Mutating an antibody Fv against 7,8-dihydroneopterin aldolase

The target was 7,8-dihydroneopterin aldolase, a folate biosynthesis enzyme, from unclassified Flavobacteriales. Its modeled binding site spanned a helix, the following loop and neighboring strands, with many charged side chains.

Target sequence: MQLKKYKMALISIEGIKVFAFHGHFPEERTLGGHFIINVWVHTDSEKVVITDEINDTLDYVKIIEIVKREMEKTSKMIESPAKRIVDNILTQDRVKKVKVELEKVSPPVKANFEKISVTLEGEN

Starting Fv: VH: QVQLVQSGAEVKKPGASVKVSCKASGYDFDLYRIHWVRQAPGQGLEWMGRIVLDDDVTKYAPRLQDRVTMTRDTSTSTVYMELSSLRSEDTAVYYCARFDTFYKGGGKPKSYWGQGTTVTVSS VL: DVVMTQSPLSLPVTLGQPASISCKSSQSLLDFDGDTDLNWFQQRPGQSPRRLIYKASNRASGVPDRFSGSGSGTDFTLKISRVEAEDVGVYYCMQKLFYSMTFGQGTRLEIK

Structure prediction before any mutation:
Amino acid sequence: MQLKKYKMALISIEGIKVFAFHGHFPEERTLGGHFIINVWVHTDSEKVVITDEINDTLDYVKIIEIVKREMEKTSKMIESPAKRIVDNILTQDRVKKVKVELEKVSPPVKANFEKISVTLEGEN
Amino acid sequence: QVQLVQSGAEVKKPGASVKVSCKASGYDFDLYRIHWVRQAPGQGLEWMGRIVLDDDVTKYAPRLQDRVTMTRDTSTSTVYMELSSLRSEDTAVYYCARFDTFYKGGGKPKSYWGQGTTVTVSS
Amino acid sequence: DVVMTQSPLSLPVTLGQPASISCKSSQSLLDFDGDTDLNWFQQRPGQSPRRLIYKASNRASGVPDRFSGSGSGTDFTLKISRVEAEDVGVYYCMQKLFYSMTFGQGTRLEIK
Repeated sequence: MQLKKYKMALISIEGIKVFAFHGHFPEERTLGGHFIINVWVHTDSEKVVITDEINDTLDYVKIIEIVKREMEKTSKMIESPAKRIVDNILTQDRVKKVKVELEKVSPPVKANFEKISVTLEGEN
Repeated sequence: QVQLVQSGAEVKKPGASVKVSCKASGYDFDLYRIHWVRQAPGQGLEWMGRIVLDDDVTKYAPRLQDRVTMTRDTSTSTVYMELSSLRSEDTAVYYCARFDTFYKGGGKPKSYWGQGTTVTVSS
Repeated sequence: DVVMTQSPLSLPVTLGQPASISCKSSQSLLDFDGDTDLNWFQQRPGQSPRRLIYKASNRASGVPDRFSGSGSGTDFTLKISRVEAEDVGVYYCMQKLFYSMTFGQGTRLEIK
């Protein structure tokens, strides 16, 4: 029986908190709101497991920078920044798959709920 | 519409180098990797390597890593593949390719290939 | 490296009849989510390759439903339910889950 090789890892970056200017209503785009972004990345881990080198693993600081950068670009629909985040994370070396959950905390809607979110997944 | 347009055919002598260009249009150049694949006459497809365009990070097939260099010019949306120390075995059609991101619940992914560049290495 | 092995390498088929191509990988192509990163490409004579199947069983955009893919782990099959004249060409399986992309040797489909 041949041993299976495990060459992928899941890296999770959860609870990225951003104040940003997204929403259908003009006041959302002028006054801003609170957002939480969660990111899950499937990455190639084979080399870093052997070398223990930072250059051989996913740079999660860069992923956080991508999230913040893309959230700075005002949009009417939260699907837009979510897609930009997915697309730009997939440009990073060693990224195979990414899942992004973008939450709008306490949206200005007269309903009894805490948040609205969009989840997008992309892969190379 | 996404297009990859490659430079024209080349005839080279053994020991020379060749540089093939691949000009991309119809999309955000920095968001996608470009792969290079070659096909010798009557043979199958051989992956040569790829370049990540945001960071200019490359990965090459081990058999070719000593001879291949991939670069990009963001201002012209063009990727280059240079193969040095050419041998008769390097006679092939060289393709650049982009493979679409798959979005779960989204549309079906496509692949986009250049038209191919014939490189002939003859003594 | 992951070795992709196709069979048969030459496949003569009568028009209107089914065709089946096998691909085996030297390592499992299954990822953490249970997805399988196996692709099938078609190269018609004189043309660039095009993707037919992604994730082992899903048809790419513009691919007729007579093409189907199946399999998981290490063993995969491409089927054409009714071969048409336009299906002549070479078919490749390919994996891109790991380091280098690797292709199978190709299966040349010809009309008898």

The structures and outcomes here were computed rather than measured, so read every effect on binding as a prediction. H: and L: mark heavy- and light-chain residues, target residues have no prefix, and numbering is sequential along each chain. Each mutant was built on and compared with the reference, the best design up to that point.

1. Taken as a whole, H:V57Y/H:Y103L/L:Y99R was predicted to bind less tightly than the starting reference. H:V57 had rested against D93 and L:Y99 against D44, while H:Y103 in CDR-H3 had touched V86 and hydrogen-bonded to D87. Leucine cannot make that bond, but the mutant could not be placed reliably, leaving the cause uncertain.

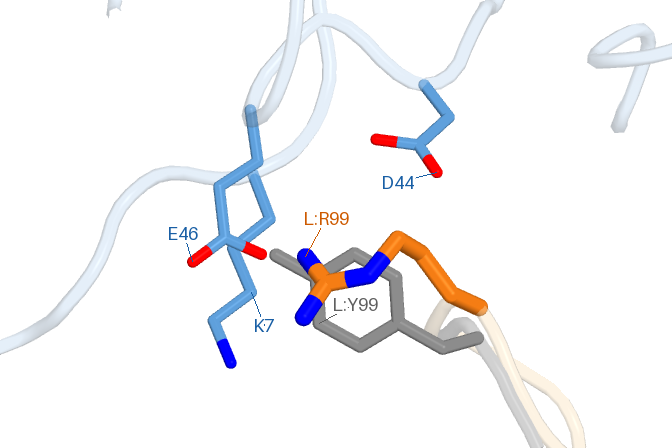
L:Y99R overlaid on the reference pose near K7, D44 and E46, with the old side chain gray, the new one orange and target residues blue. These views use one predicted model apiece and draw its polar contacts as dashes; the text follows the consensus of the predictions, so the two can differ.

2. Consider H:K104L/L:F32D, which tended to worsen modeled binding. H:K104 in CDR-H3 had lain against E121 and paired with its backbone, while L:F32 in CDR-L1 had covered M8, A9 and H42. No dependable pose emerged. Losing a positive charge beside E121 may have hurt, although the two mutations were not separated.

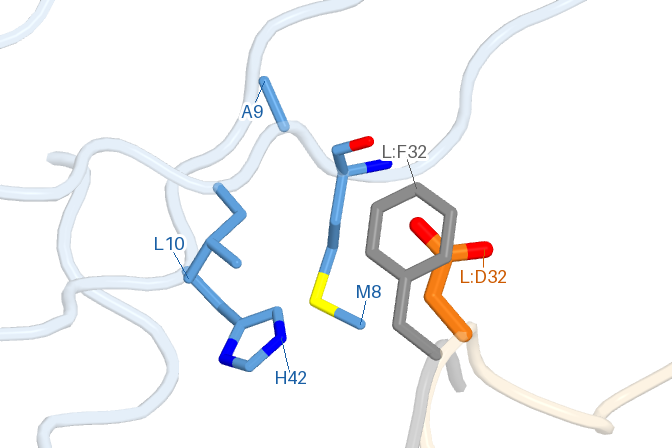
L:F32D beside target M8, A9, L10 and H42.

3. For H:Y103F/L:D31E/L:K55A, the computed call was weakened binding. Phenylalanine lacked the hydroxyl for bonding to D87, glutamate lengthened a side chain that had bridged to K97, and alanine removed CDR-L2's salt bridge with E123. Any of these could have mattered, and the new contacts remained unresolved.

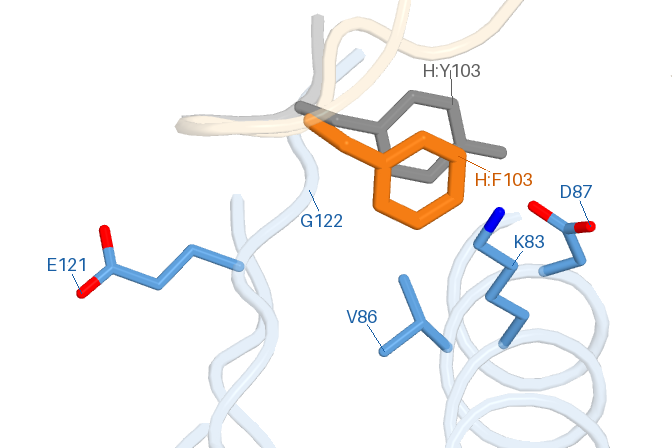
H:Y103F among target K83, V86, D87 and E121.

4. The L:D35K/L:L97F mutant was classed as reducing predicted affinity. L:D35 in CDR-L1 had formed a salt bridge with K97 while lying near E123, and L:L97 in CDR-L3 had only grazed M8 and K96. The pose was uncertain, but putting lysine beside K97 plausibly cost more than relieving repulsion from E123 gained.

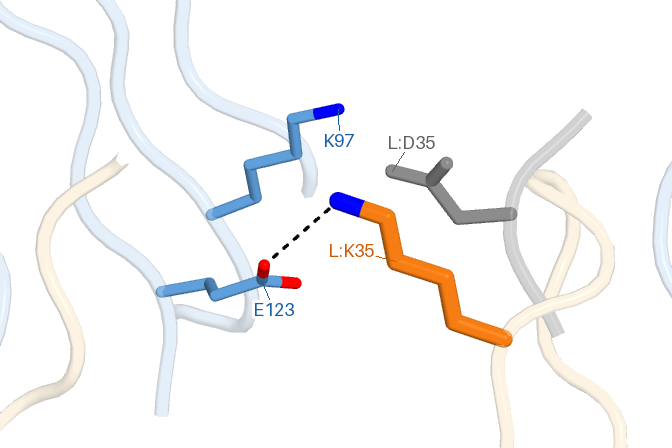
L:D35K with target K97 and E123.

5. H:L31I/H:Y103N was expected to hold the target less tightly than the reference. H:L31 in CDR-H1 had made only glancing contact with D87, N88 and T91. Asparagine at H:103 kept a polar group but was probably too short to replace tyrosine against V86 and D87, though no reliable structure confirmed this.

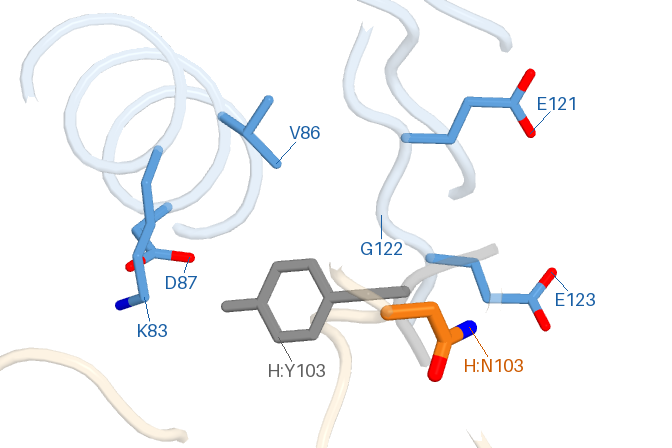
H:Y103N near target K83, V86 and D87.

6. Next came H:R33K/H:D55F, which lowered predicted binding. H:R33 in CDR-H1 had hydrogen-bonded to the backbone of Q92 and V95, whereas H:D55 in CDR-H2 had no consistent partner. The model settled on no clear arrangement. Lysine preserved the charge, but perhaps could not span several carbonyls as arginine's branched tip can.

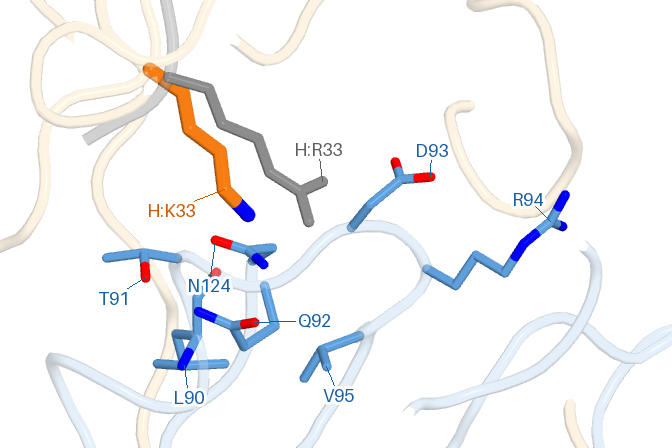
H:R33K overlaid on the reference pose beside target Q92, D93, R94 and V95.

7. For H:T101I/L:F32D, the prediction was improved binding, and this mutant became the reference. In CDR-H3, threonine had touched L90 and G122, and isoleucine offered L90 a fully nonpolar partner, a plausible benefit. L:D32 kept contact with M8 but gave up A9 and H42. Elsewhere, H:R33 gained a bond to the D93 backbone, and an unfavorable acid pairing of L:D33 with E121 disappeared as one of L:D31 with E123 appeared. Since L:F32D had also been in mutant 2, its companion mutation evidently mattered.

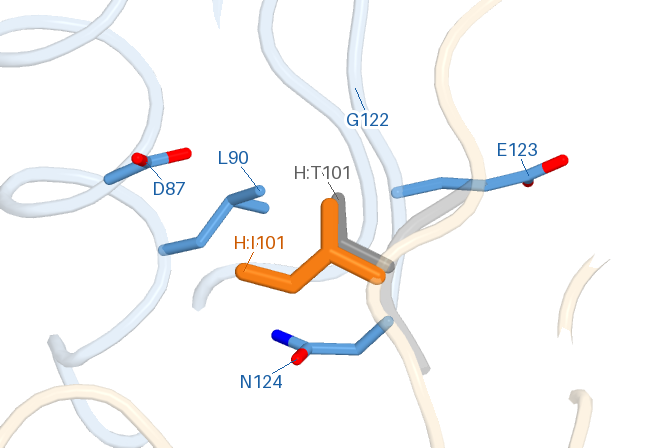
H:T101I among target D87, L90 and G122.

8. H:Y103L/L:L97F was classed as sharply reducing predicted affinity. In the new reference, H:Y103 had leaned on K83 and bonded to D87, while L:L97 had just brushed K96. Neither replacement could be positioned with confidence. Both had appeared in earlier losing mutants, and removal of the tyrosine again offered a likely explanation.

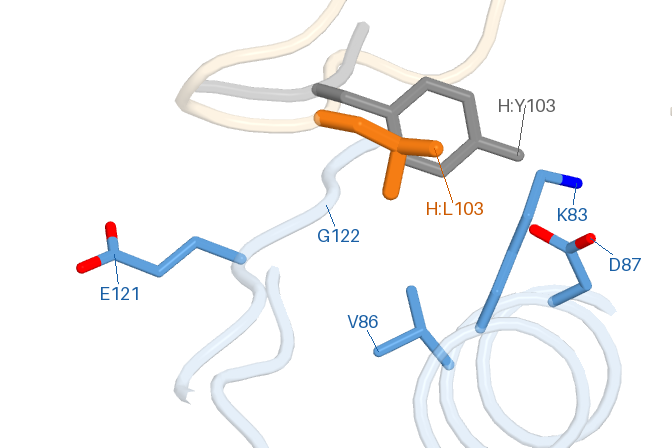
H:Y103L beside target K83, V86 and D87.

9. Together, H:L31A/H:R33Q were predicted to loosen binding greatly. H:L31 had sat against D87 and N88, and H:R33 had bonded to the backbone of Q92, D93 and V95. Shortening both side chains may have cost CDR-H1 its hold on the helix and loop, and no convincing complex emerged.

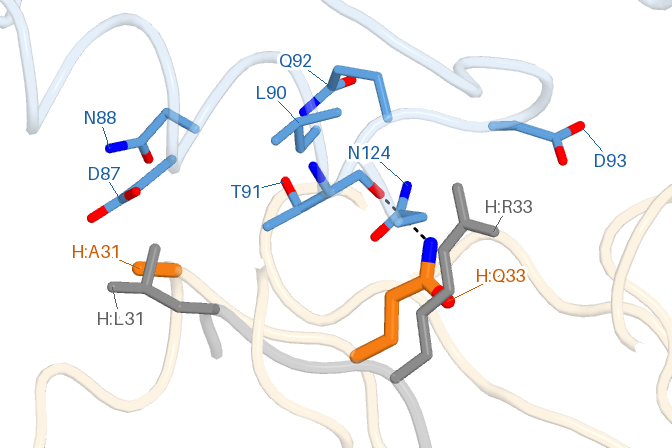
H:R33Q and H:L31A near target D87, N88, Q92 and D93.

10. Consider H:L31V/H:V57A/L:D32I, which worsened computed binding. H:V31 lost leucine's packing with D87 and N88 and only skimmed T91, while H:A57 still reached D93. L:I32 traded M8 for L10 and H42. L:D33 gained a hydrogen bond to H42, but L:Y99 lost contact with D44 and R94. The lost packing apparently outweighed the gains.

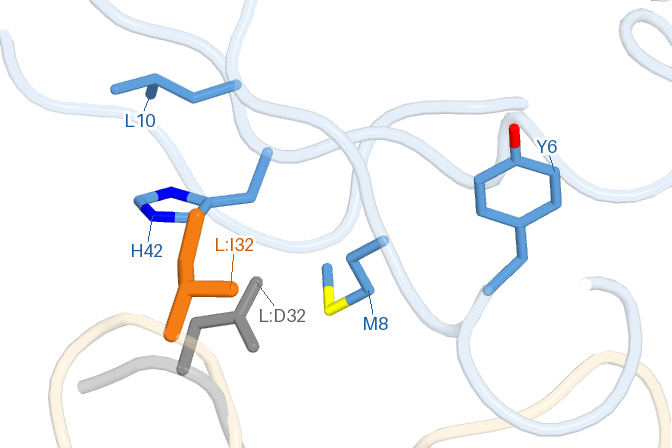
L:D32I with target Y6, M8, L10 and H42.

11. The modeled call on H:D30T/L:L97V was stronger binding, so both mutations were carried forward. H:T30 in CDR-H1 grazed T91 just as aspartate had, and L:V97 lightly touched M8 as well as K96. H:L31 lost its packing with N88, and L:D37 came near the like-charged E123. These contacts did not explain the gain.

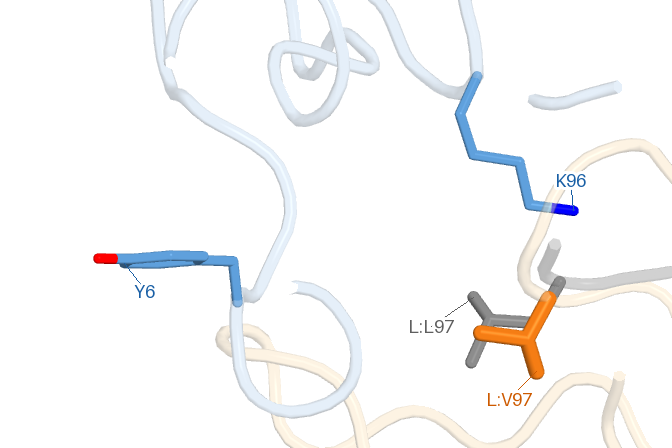
L:L97V near target Y6 and K96.

12. H:R33V/H:Y103S fell in the strongly affinity-reducing class of predictions. Valine could not supply arginine's bonds to the Q92, D93 and V95 backbone, and serine lacked tyrosine's reach toward K83 and D87. The mutant had no trustworthy pose, consistent with the loss of one or two anchors.

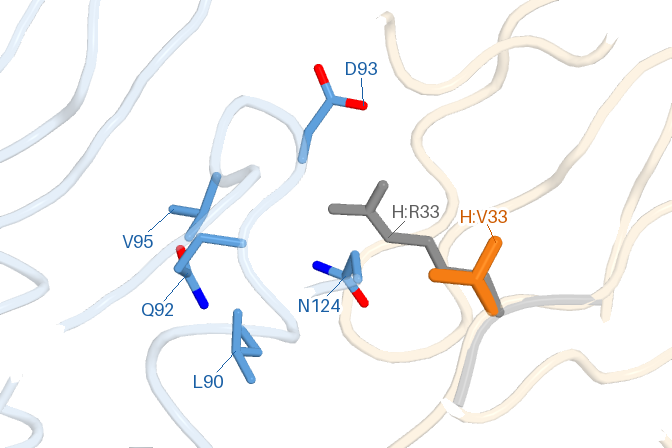
H:R33V overlaid on the reference pose near target Q92, D93 and V95.

13. The H:R33P/H:F102P mutant was expected to bind far less tightly than the reference. Besides the loop bonds of H:R33, it put at risk the backbone pairing and packing between H:F102 and E123. Proline has no backbone NH and restricts the chain, so it may have distorted either CDR, but the resulting geometry was unclear.

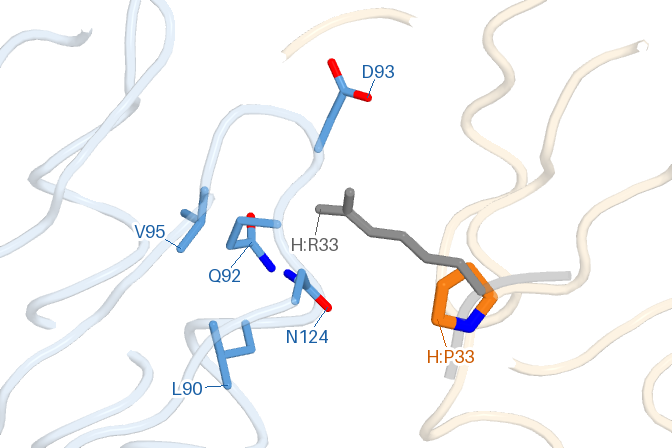
H:R33P overlaid on the reference pose near target L90, Q92, D93 and V95.

14. Now take L:D33E/L:K96S, which tended to weaken predicted binding. L:E33 exchanged a salt bridge with K97 for packing and a hydrogen bond with H42. In CDR-L3, L:S96 kept a backbone bond to target K96 and escaped its repulsion, but lost the bond to N124. Elsewhere, H:I101 left G122, while new contacts linked H:D54 to K62, L:D31 to M8 and L:D32 to Y6. Those additions seemingly did not repay the losses.

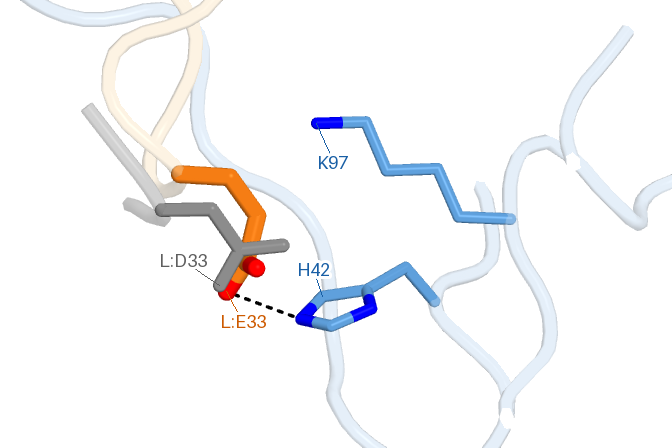
L:D33E with target H42 and K97.

15. For L:L30E/L:V97W/L:F98V, the computed call was improved binding, making it the reference. L:E30 paired its backbone with that of Y6, where leucine had made no lasting contact. In CDR-L3, two marginal contacts became firm ones: L:W97 lay against Y6, M8 and K96, and L:V98 against D44, R94 and K96. Placing the large ring one position earlier may have fitted this surface better, though no mutation was tested alone. H:Y103 also regained V86 and L:K55 shed its repulsion with K97, while hydrogen bonds from L:K96 to K96 and from L:Y99 to R94 were lost.

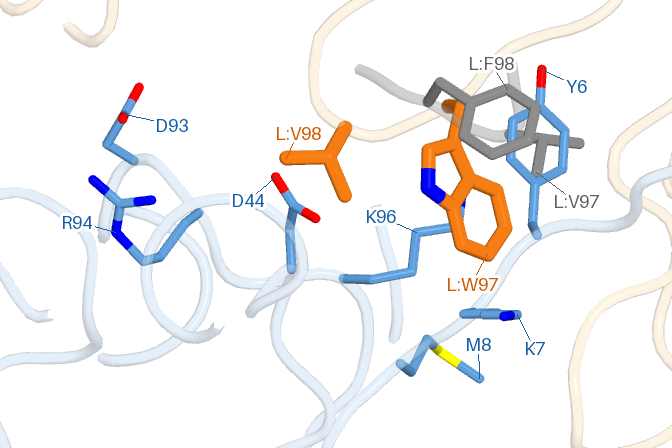
L:F98V and L:V97W near target Y6, M8, D44, R94 and K96, with the previous binder overlaid on the new pose.

Mutant 15 was the best design overall, differing from the start by H:D30T/H:T101I/L:L30E/L:F32D/L:L97W/L:F98V. It was predicted to bind far better than the starting Fv, with moderate confidence in the modeled interface.

Final Fv: VH: QVQLVQSGAEVKKPGASVKVSCKASGYDFTLYRIHWVRQAPGQGLEWMGRIVLDDDVTKYAPRLQDRVTMTRDTSTSTVYMELSSLRSEDTAVYYCARFDIFYKGGGKPKSYWGQGTTVTVSS VL: DVVMTQSPLSLPVTLGQPASISCKSSQSLEDDDGDTDLNWFQQRPGQSPRRLIYKASNRASGVPDRFSGSGSGTDFTLKISRVEAEDVGVYYCMQKWVYSMTFGQGTRLEIK

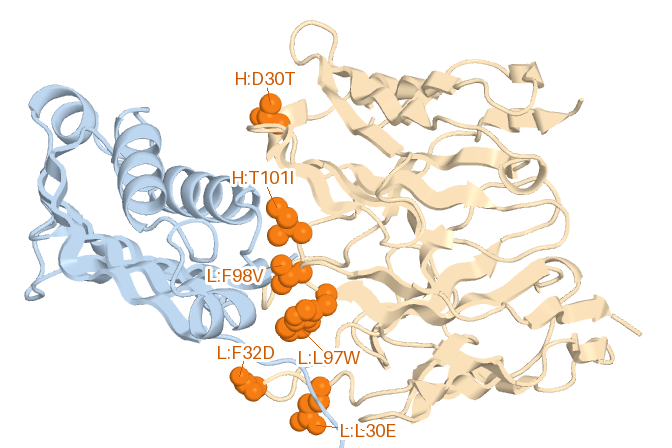
The final complex, with the target pale blue, the binder pale orange and side chains that differ from the start shown as orange spheres.

On the heavy chain, the predictions favored arginine at H:33 for the backbone of Q92 and D93, and tyrosine at H:103 for both packing and hydrogen bonding on the helix. They also favored designs with nonpolar H:I101 against L90, H:L31 against the helix, and H:F102 and H:K104 paired with the backbone of E123 and E121.

On the light chain, the favored designs kept aspartates at L:31, L:33 and L:35 around K97, with a broad tryptophan at L:97 against Y6, M8 and K96, a compact valine at L:98 and tyrosine at L:99 near D44. Salt bridges joined L:K55 to E123, L:D37 to K96 and H:R50 to D93, though the last two were never tested.

The predictions argued against replacing H:R33 or H:Y103, even conservatively, putting proline in the paired stretch of CDR-H3, or lengthening or reversing the charge of the acids facing K97. Because every mutant combined mutations, each of these preferences remained an inference.